# Shaping an antibody around a tryptophan loop

A tryptophan sits in a loop of a bacterial mRNA interferase, just after a histidine, a proline and a methionine. That loop, with a neighbouring strand and helix, is the site facing our antibody's variable domains.

Target: MTKKSFPKRYEIFYADLNPTIGSEIKKVRPVVIISQNEMNKYLKTVVVCPLTSKLHPMWKSRIQIECAKTQSEIAIDQIRTISKQRLKKKIDSLAPDISAQLRFIITEMYGE

Starting antibody: VH: QVQLQQPGTELVKPGASVKLSCKASGYTFTFYNMHWVKQRPGQGLEWIGHILPFSGLTNYNEKFKRMATLTVDKSSSTAYMQLSSLTSEDSAVYYCARPDSNLVHGGMYWGQGTSVTVSS VL: EIQMTQTTSSLSASLGDRVTISCRASQDIDGYLNWYQQKPDGTVKLLIYYAKSLQSGVPSRFSGSGSGTDYSLTISNLEQEDIATYFCQQDNSIPLTFGGGTKLEIK

The predicted pose of the binder on its target:
């Protein structure tokens, strides 16, 4: 029986986000998996937030983070579904307190 | 309601250090960056840097990187800025500020400021 | 680093006047500009964010305009409580930077 590895919630991967349209964040860059592990295990897609080094520290939708020794932020305003085939190397995982902040902001974006 | 409480004044001798406090209440302290801003009399406002309380992650204006150190105490919801090797040019009012915005765009909610006087 | 310029450092006007305070960025900041009011006691409050959006609780006689590199704050029907120094601030990129301020006095 194969041990089937799948991208887990709050893991950070490099992902190829090309091609894109308009103001969508592009290039190969870090993304954080935000979808639940049941979805991550069985679907061909995951939901992610990209990381960017263009900082907007005044925006609530941007969480400051250091990733791969680079000052970055999680761009929750750029949440998107991507194919697992876009995922490359795993590079990190979010700490529980950062993942709690991320859940709070997502709830504000889509809740009432 | 959001409150950022700063002590009113600090007197410091040249060459010494001072640790300024900013006590937050009325919101989830760890979810918002805390910014620090310097205002000298007759000069404009200068952004010193910010800290994310959850992680302690900081970004500094390069101009202040060698003299300012930002920290937090999560248990008391207090942000700190230590200023070292003070000169008379460091006499200023120092504000803490938290983003006062929606999900995107917005400005800051400011503390009352601490007046620091560096004198021989 | 983006430099913010308020060429008018001091401005006198009469009660009921309409005043406009200008702010120029050294490069395009795509509307990422905020306006603050600093009262004589040092209290700072946000008036306008994202160039044109009025902060909750701020009187509608305050308005913002502009795009690209050129921005303005307008105060219509000037009141005594509007005696203050007004600062613009960009949040397009770090380091965050402020204009030099415009001190408004009522004659």
């Amino acid at each position: 029986m194969t041990k089937k590895s799948f991208p887990k919630r709050y893991e950070i991967f490099y992902a190829d986000l090309n091609p894109t349209i308009g103001s969508e964040i592009k290039k190969v860059r870090p993304v954080v998996i935000i979808s639940q592990n049941e979805m991550n295990k069985y679907l061909k897609t995951v939901v992610v937030c990209p990381l960017t080094s263009k900082l907007h520290p005044m925006w609530k939708s941007r969480i400051q983070i250091e990733c791969a020794k680079t000052q970055s932020e999680i761009a929750i305003d750029q949440i998107r579904t991507i194919s697992k085939q876009r995922l490359k190397k795993k590079i990190d995982s979010l700490a529980p307190d950062i993942s709690a902040q991320l859940r709070f902001i997502i709830t504000e974006m889509y809740g009432e | 309601q959001v409150q950022l409480q700063q002590p009113g004044t600090e007197l410091v001798k040249p060459g010494a250090s001072v640790k300024l406090s900013c006590k937050a209440s009325g919101y989830t302290f760890t979810f918002y960056n805390m910014h620090w801003v310097k205002q000298r009399p007759g000069q404009g406002l200068e952004w010193i840097g910010h800290i994310l309380p959850f992680s302690g992650l900081t970004n500094y204006n390069e101009k202040f990187k060698r003299m300012a150190t930002l920290t937090v105490d999560k248990s008391s919801s207090t942000a700190y800025m230590q200023l070292s090797s003070l000169t008379s040019e460091d006499s200023a009012v120092y504000y803490c500020a938290r983003p006062d915005s929606n999900l995107v765009h917005g400005g800051m909610y400011w503390g009352q400021g601490t007046s620091v006087t560096v004198s021989s | 680093e983006i430099q913010m310029t308020q060429t008018t450092s001091s401005l006198s006007a009469s009660l009921g006047d309409r005043v406009t305070i200008s702010c120029r960025a050294s490069q395009d900041i795509d509307g990422y500009l905020n306006w603050y009011q600093q009262k004589p006691d040092g209290t700072v409050k946000l008036l306008i964010y994202y160039a044109k959006s009025l902060q909750s609780g701020v009187p509608s006689r305050f308005s913002g305009s502009g795009s690209g590199t050129d921005y303005s704050l307008t105060i219509s029907n000037l009141e005594q409580e509007d005696i203050a120094t007004y600062f613009c601030q960009q949040d397009n990129s770090i380091p965050l930077t402020f204009g030099g301020g415009t001190k408004l006095e009522i004659k």

Every structure here is computed, and every effect on binding is judged from those models, with nothing measured. Numbering runs sequentially along each chain and follows no antibody scheme. Each round makes one or more replacements in the incumbent, the best design so far.

## 1. Heavy-chain Val104Met

Q: Heavy-chain Val104, in CDR-H3, rests against the target's Trp59. Which way does predicted affinity move with Val104Met?

A: Sharply downward, and no reliable complex emerges. Methionine is also hydrophobic, but longer and more flexible. The space beside the indole ring may suit a compact side chain.

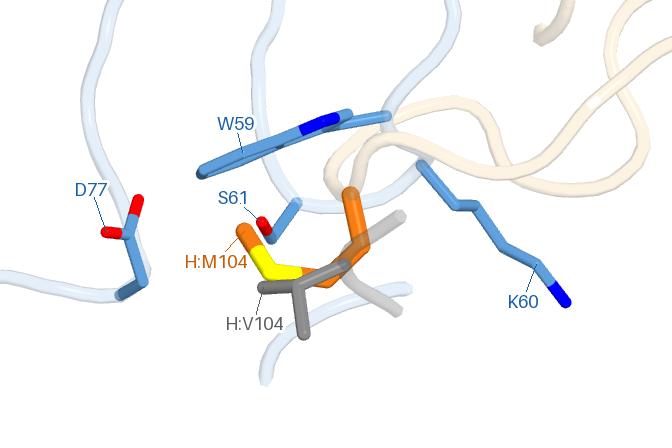
Heavy-chain Val104Met laid onto the incumbent's pose near target Trp59 and Asp77, with the old side chain gray, the new one orange and the target blue. In every panel, a dashed line is a polar contact in that particular model; the text counts only contacts that most of the models share.

## 2. Heavy-chain Ser55Arg/Leu57Arg

Q: In CDR-H2, Ser55 grazes the target's Ile98, and Leu57 lies against its Gln64 and Ile65. True or false: Ser55Arg/Leu57Arg is predicted to favor binding.

A: False; it is expected to disfavor binding heavily, and the model cannot settle on a pose. Long, charged side chains may fit poorly beside these isoleucines, though neither arginine can be blamed individually.

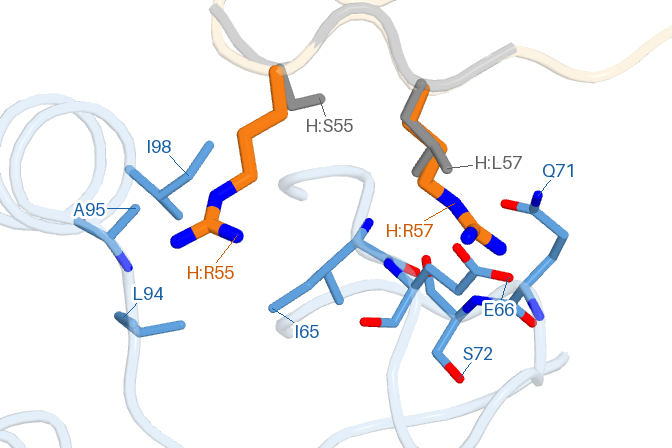
Heavy-chain Ser55Arg/Leu57Arg laid onto the incumbent's pose near target Ile65, Glu66 and Ile98.

## 3. Heavy-chain Ser101Arg

Q: Ser101 of CDR-H3 only brushes the target's Lys60. Quick sanity check on Ser101Arg: predicted gain, loss or wash?

A: A large loss, with no trustworthy placement of the antibody. Arginine would bring bulk and positive charge close to a lysine, so crowding and repulsion are both plausible.

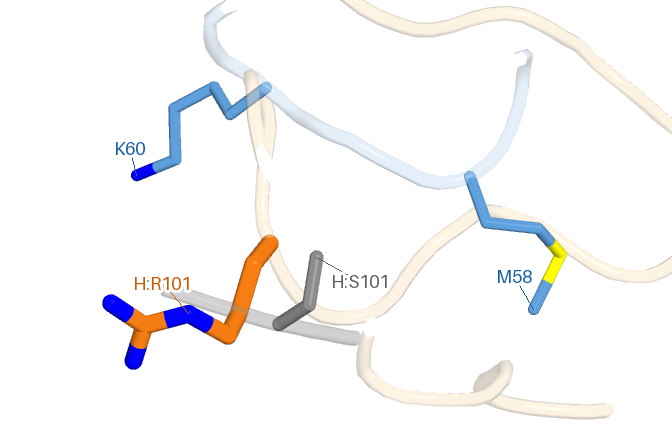
Heavy-chain Ser101Arg laid onto the incumbent's pose beside target Met58 and Lys60.

## 4. Heavy-chain Pro99Ser

Q: Pro99, at the base of CDR-H3, presses on the target's Met58. Would Pro99Ser be expected to outcompete the incumbent?

A: No, it would plausibly lose by a wide margin, and its pose is uncertain. Proline offers a nonpolar ring and restrains the backbone. Serine gives up both, which could loosen the loop around the methionine.

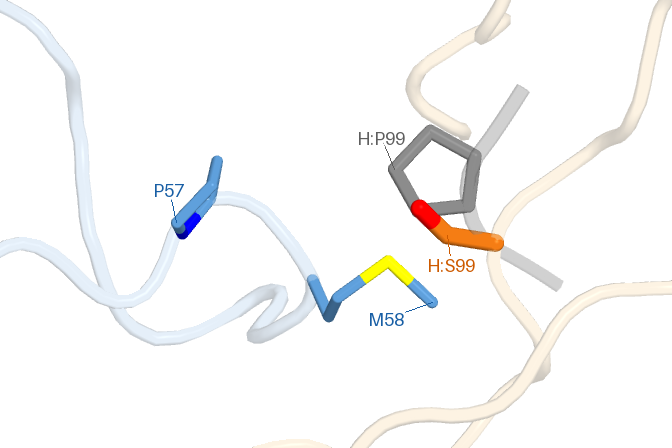
Heavy-chain Pro99Ser with target Pro57 and Met58.

## 5. Light-chain Asn92Leu

Q: Asn92, in CDR-L3, sits at the fringe of the target's Lys54, Leu55 and His56. Where does Asn92Leu send predicted affinity?

A: Far downward, leaving no dependable structure. Leucine's side chain cannot form hydrogen bonds, probably a handicap next to lysine and histidine.

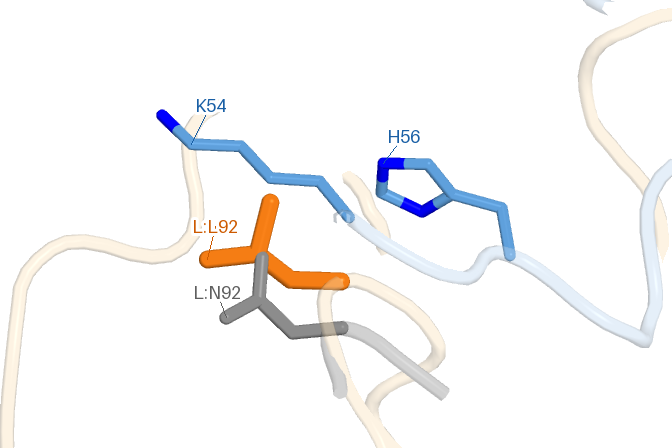
Light-chain Asn92Leu with target Lys54 and His56.

## 6. Heavy-chain Leu57Ser/His105Lys

Q: Heavy-chain Leu57 covers the target's Gln64 and Ile65, while His105 in CDR-H3 leans on its Trp59. True or false: Leu57Ser/His105Lys should favor binding in the model.

A: False; predicted binding suffers badly, and no convincing complex forms. Serine shrinks a nonpolar surface, and lysine removes a ring from beside the tryptophan. Either could be responsible.

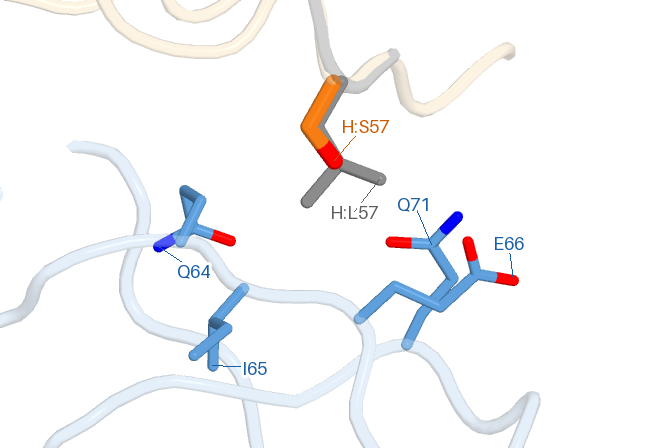
Heavy-chain Leu57Ser laid onto the incumbent's pose near target Gln64 and Ile65.

## 7. Heavy-chain Leu57Val/Asn59Asp

Q: Along with Leu57 on the target's Gln64 and Ile65, CDR-H2 has Asn59 skimming its Leu55, Gln64 and Gln71. Is Leu57Val/Asn59Asp a computed gain, loss or wash?

A: A heavy loss, with the binding mode unresolved. Valine may be too short to reach the strand, or aspartate may be unwelcome near the target's Glu66. This pairing cannot separate the two.

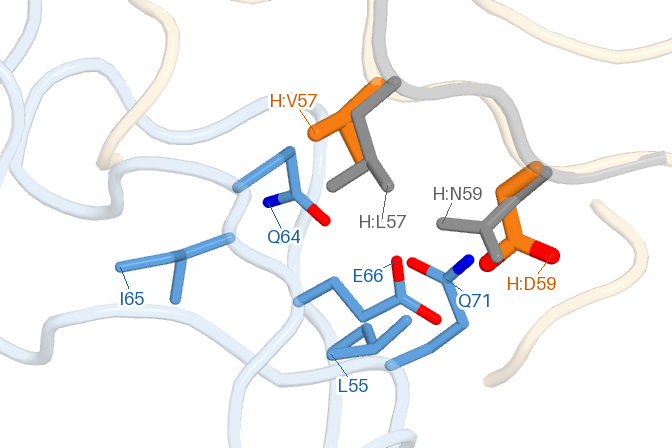
Heavy-chain Leu57Val/Asn59Asp laid onto the incumbent's pose near target Gln64, Ile65 and Glu66.

## 8. Heavy-chain Phe31Lys

Q: Phe31, in CDR-H1, lies on Gln101 and Phe104 of the target's helix, and its backbone hydrogen-bonds to that glutamine. Would Phe31Lys beat the incumbent in the predictions?

A: No, it falls far behind and finds no credible pose. Lysine keeps the backbone groups, so the likelier cost is losing the aromatic face against the target's Phe104.

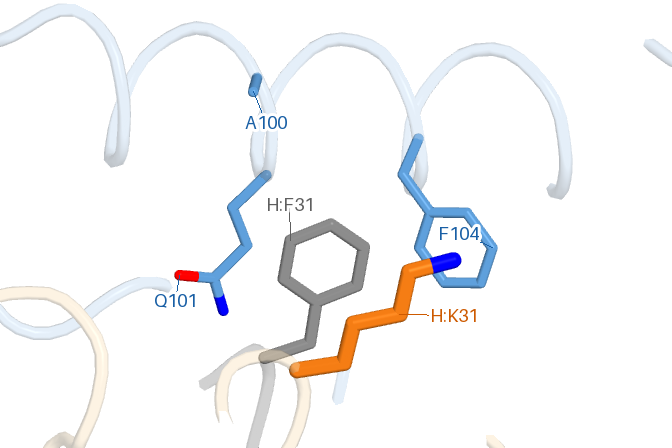
Heavy-chain Phe31Lys laid onto the incumbent's pose near target Gln101 and Phe104.

## 9. Light-chain Asp91Gly

Q: Asp91 of CDR-L3 touches the target's Met58 and hydrogen-bonds through its backbone to the target's His56. Which direction does modelled affinity take with Asp91Gly?

A: Steeply downward, without a reliable pose to inspect. Glycine has no side chain to set against the methionine, and its flexibility may unsettle the backbone bond.

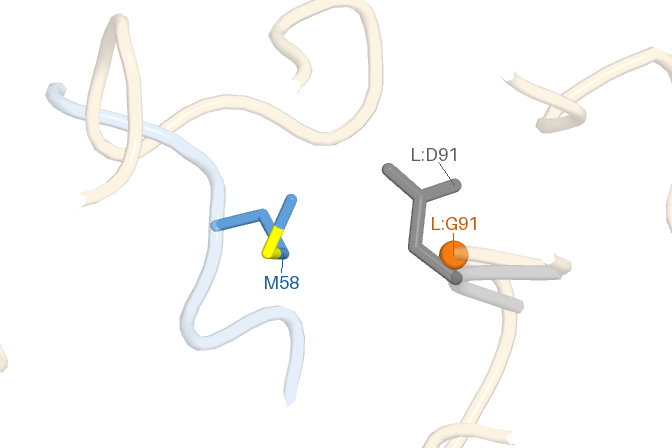
Light-chain Asp91Gly laid onto the incumbent's pose beside target Met58.

## 10. Light-chain Asp91His/Asn92Asp

Q: Light-chain Asp91 meets the target's His56 and Met58, while Asn92 hardly reaches its Lys54, Leu55 and His56. True or false: Asp91His/Asn92Asp is predicted to favor binding.

A: True, and this variant becomes the incumbent. Light-chain His91 stays against the target's Met58 and hydrogen-bonds to its Trp59. Light-chain Asp92 forms a salt bridge with the target's Lys54 and takes over the backbone bond to its His56. Elsewhere, heavy-chain Phe54 picks up target Ile98, while light-chain Tyr32 leaves target His56.

In effect, the negative charge moves one position along, to where it has a partner, and a ring takes its place. That is a plausible reason, but the two replacements share the credit.

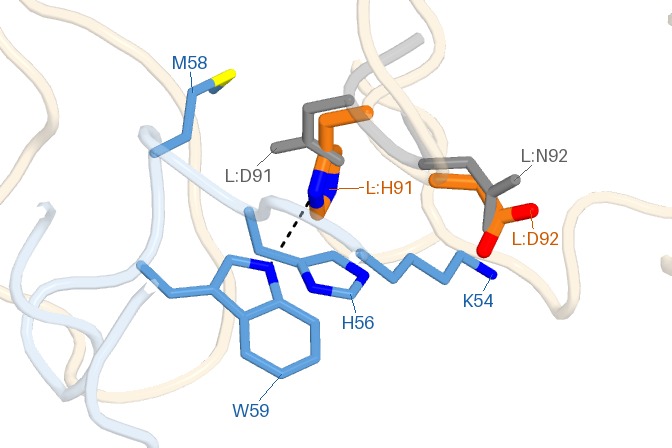
Light-chain Asp91His/Asn92Asp with target Lys54, His56, Met58 and Trp59.

## 11. Light-chain Asp92Ser/Ser93Leu

Q: Light-chain Asp92 pairs with the target's Lys54 and backbone-bonds to its His56, and Ser93 just grazes its Lys54 and Leu55. Quick check on Asp92Ser/Ser93Leu: predicted gain, loss or wash?

A: A large loss, and the complex becomes too uncertain to read. Serine cannot keep the salt bridge, though leucine's bulk at this polar edge may also contribute.

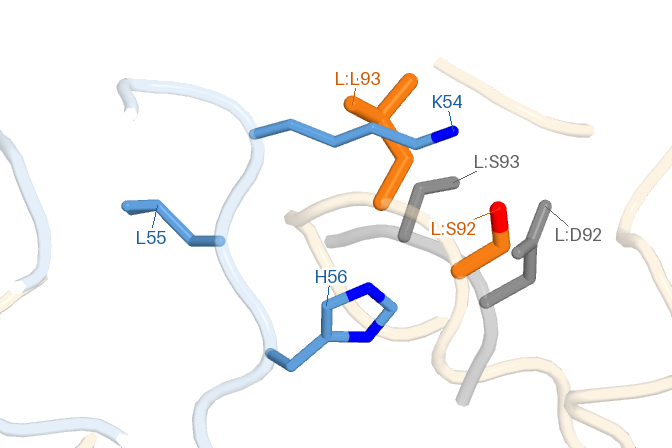
Light-chain Asp92Ser/Ser93Leu with target Lys54, Leu55 and His56.

## 12. Heavy-chain Leu52Phe

Q: Leu52, in CDR-H2, rests on the target's Gln64. Would Leu52Phe be expected to outcompete the incumbent?

A: Yes, plausibly it would, and it is carried forward. The phenyl ring keeps the target's Gln64 and also reaches its Ile63 and Gln101, apparently filling space between strand and helix. Light-chain His91 gains a backbone bond to target His56, while heavy-chain His35 loses its hydrogen bond to the backbone of target Pro57.

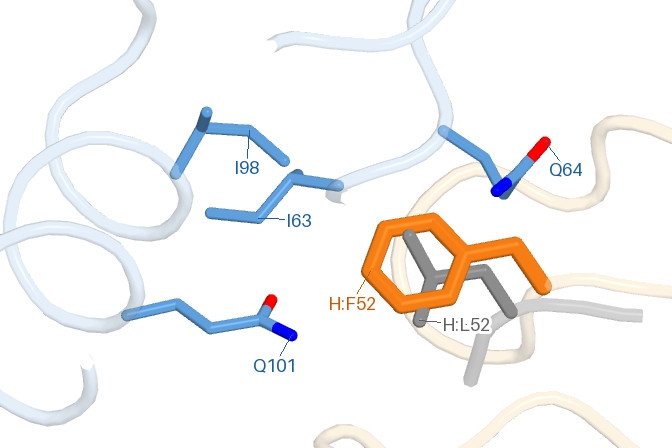
Heavy-chain Leu52Phe with target Ile63, Gln64, Ile98 and Gln101.

## 13. Heavy-chain Leu103Asn/light-chain His91Ser

Q: Leu103 of CDR-H3 pairs its backbone with the target's Lys60 and Ser61 and packs against its Lys60 and Met109. Light-chain His91 engages the target's His56 and Met58. Which way does predicted affinity go with Leu103Asn/His91Ser?

A: A long way down. Heavy-chain Asn103 merely brushes the target's Lys60, and light-chain Ser91 keeps only the contact with its Met58. Heavy-chain Val104 leaves target Trp59, and heavy-chain Tyr32 loses a hydrogen bond to target Lys60, although heavy-chain Asn33 and His35 gain contacts around target Pro57. CDR-H3 seems to lose its anchor, but the light-chain replacement may matter too.

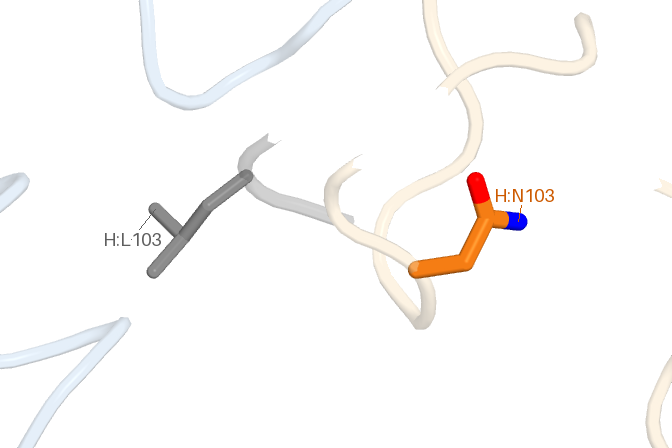
Heavy-chain Leu103Asn, with the old binder laid onto the new pose and no target residue close enough to draw.

## 14. Heavy-chain Phe54Leu

Q: Phe54, in CDR-H2, lies against Asp97 and Ile98 of the target's helix. True or false: Phe54Leu favors binding in the model.

A: True, and it takes over as the incumbent. Leucine holds both contacts and adds the target's Gln101. Heavy-chain His35 recovers its bond to the backbone of target Pro57, and heavy-chain Asn102 pairs backbones with target Lys60. With phenylalanine now at heavy-chain position 52, a smaller neighbour may let the antibody seat more closely.

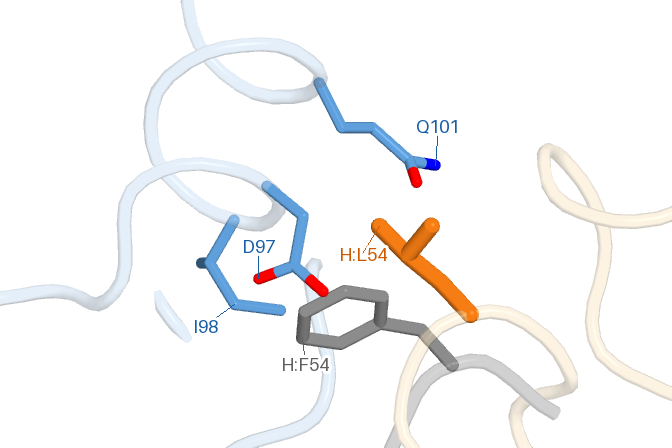
Heavy-chain Phe54Leu with target Asp97, Ile98 and Gln101.

## 15. Heavy-chain Leu103Ile/light-chain Ile94Val

Q: Heavy-chain Leu103 bonds to the target's Lys60 and Ser61 and packs against its Lys60, Glu108 and Met109. Ile94 of CDR-L3 covers the target's Leu55 and Pro57. Is Leu103Ile/Ile94Val a predicted gain, loss or wash?

A: A loss. Heavy-chain Ile103 keeps the backbone pairing but packs only on the target's Met109, and light-chain Val94 no longer reaches its Leu55. Light-chain Tyr32 also leaves target His56, whose hydrogen bond passes from light-chain His91 to Asp92. Both replacements remain hydrophobic, so shape and reach probably matter, in unknown shares.

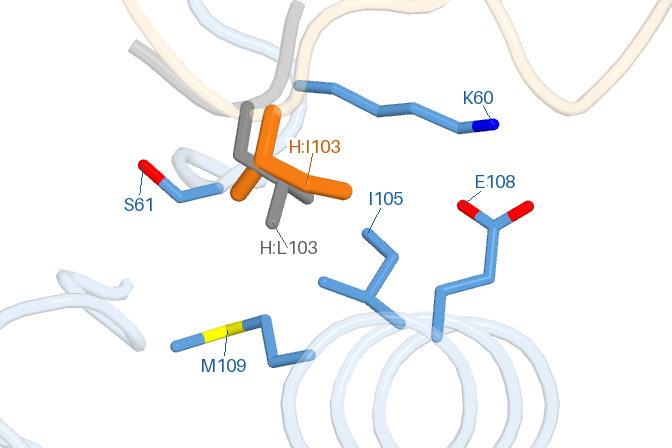
Heavy-chain Leu103Ile with target Lys60, Ser61, Glu108 and Met109.

## 16. Heavy-chain Leu54Asp/Leu57Asp

Q: Heavy-chain Leu54 meets the target's Asp97, Ile98 and Gln101, and Leu57 meets its Gln64, Ile65 and Gln71. Would Leu54Asp/Leu57Asp be predicted to outcompete the incumbent?

A: No, it would plausibly lose badly, and no firm pose appears. The pair trades nonpolar packing for negative charges near the target's Asp97 and Glu66, likely inviting repulsion.

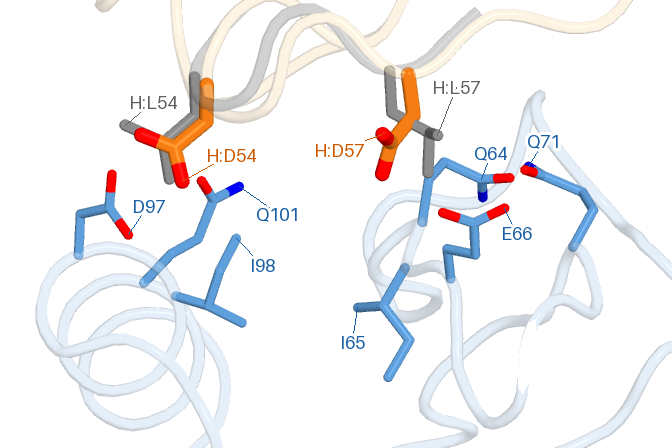
Heavy-chain Leu54Asp/Leu57Asp laid onto the incumbent's pose near target Ile65, Glu66, Asp97 and Ile98.

## 17. Heavy-chain Val104Ile

Q: Heavy-chain Val104 still sits against the target's Trp59. Which direction does computed affinity move with Val104Ile?

A: Downward. Isoleucine keeps the contact, and light-chain His91 gains a hydrogen bond to the same tryptophan, but heavy-chain Asn102 loses its backbone pairing with target Lys60. The contacts alone do not clearly explain the drop. Since methionine also fares poorly here, extra length may nudge CDR-H3 out of place.

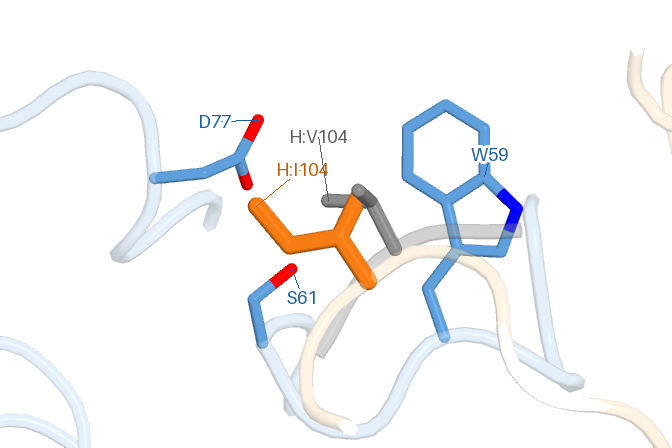
Heavy-chain Val104Ile with target Trp59, Ser61 and Asp77.

## The resulting antibody

The best design comes from round 14 and carries heavy-chain Leu52Phe/Phe54Leu and light-chain Asp91His/Asn92Asp. It is predicted to bind far better than the starting antibody, with moderate confidence in the modelled interface.

Final antibody: VH: QVQLQQPGTELVKPGASVKLSCKASGYTFTFYNMHWVKQRPGQGLEWIGHIFPLSGLTNYNEKFKRMATLTVDKSSSTAYMQLSSLTSEDSAVYYCARPDSNLVHGGMYWGQGTSVTVSS VL: EIQMTQTTSSLSASLGDRVTISCRASQDIDGYLNWYQQKPDGTVKLLIYYAKSLQSGVPSRFSGSGSGTDYSLTISNLEQEDIATYFCQQHDSIPLTFGGGTKLEIK

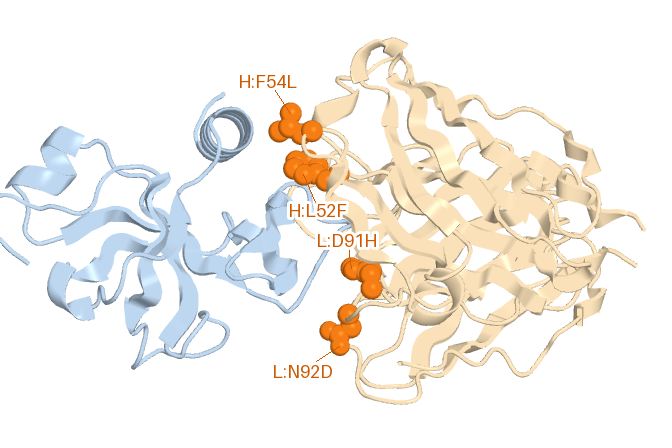
The final complex, with the target pale blue, the antibody pale orange and the side chains that differ from the start as orange spheres.

## What this target wants

The predictions favor a close fit around the target's central loop. Its Met58 is surrounded by heavy-chain Pro99 and Met108 and light-chain His91 and Leu96. Its Trp59 meets light-chain Tyr32 and heavy-chain His105 and Val104, the last best kept compact. Heavy-chain Asn102 and Leu103 pair backbones with the stretch at target Lys60 and Ser61, with the leucine reaching target Met109. At the loop's other end, the models favor light-chain His91 together with an acidic residue at 92 facing target Lys54.

Along the strand and helix, they favor nonpolar side chains of the right size: aromatic rings at heavy-chain 31 and 52, and leucine at 54. Heavy-chain Leu57 is worth keeping, though it is only ever replaced alongside another residue.

The predictions argue against new charges on those packing surfaces, arginine beside target Lys60, leucine at light-chain 92, and stripping away the side chains around target Met58. Even mild hydrophobic swaps in CDR-H3 call for caution.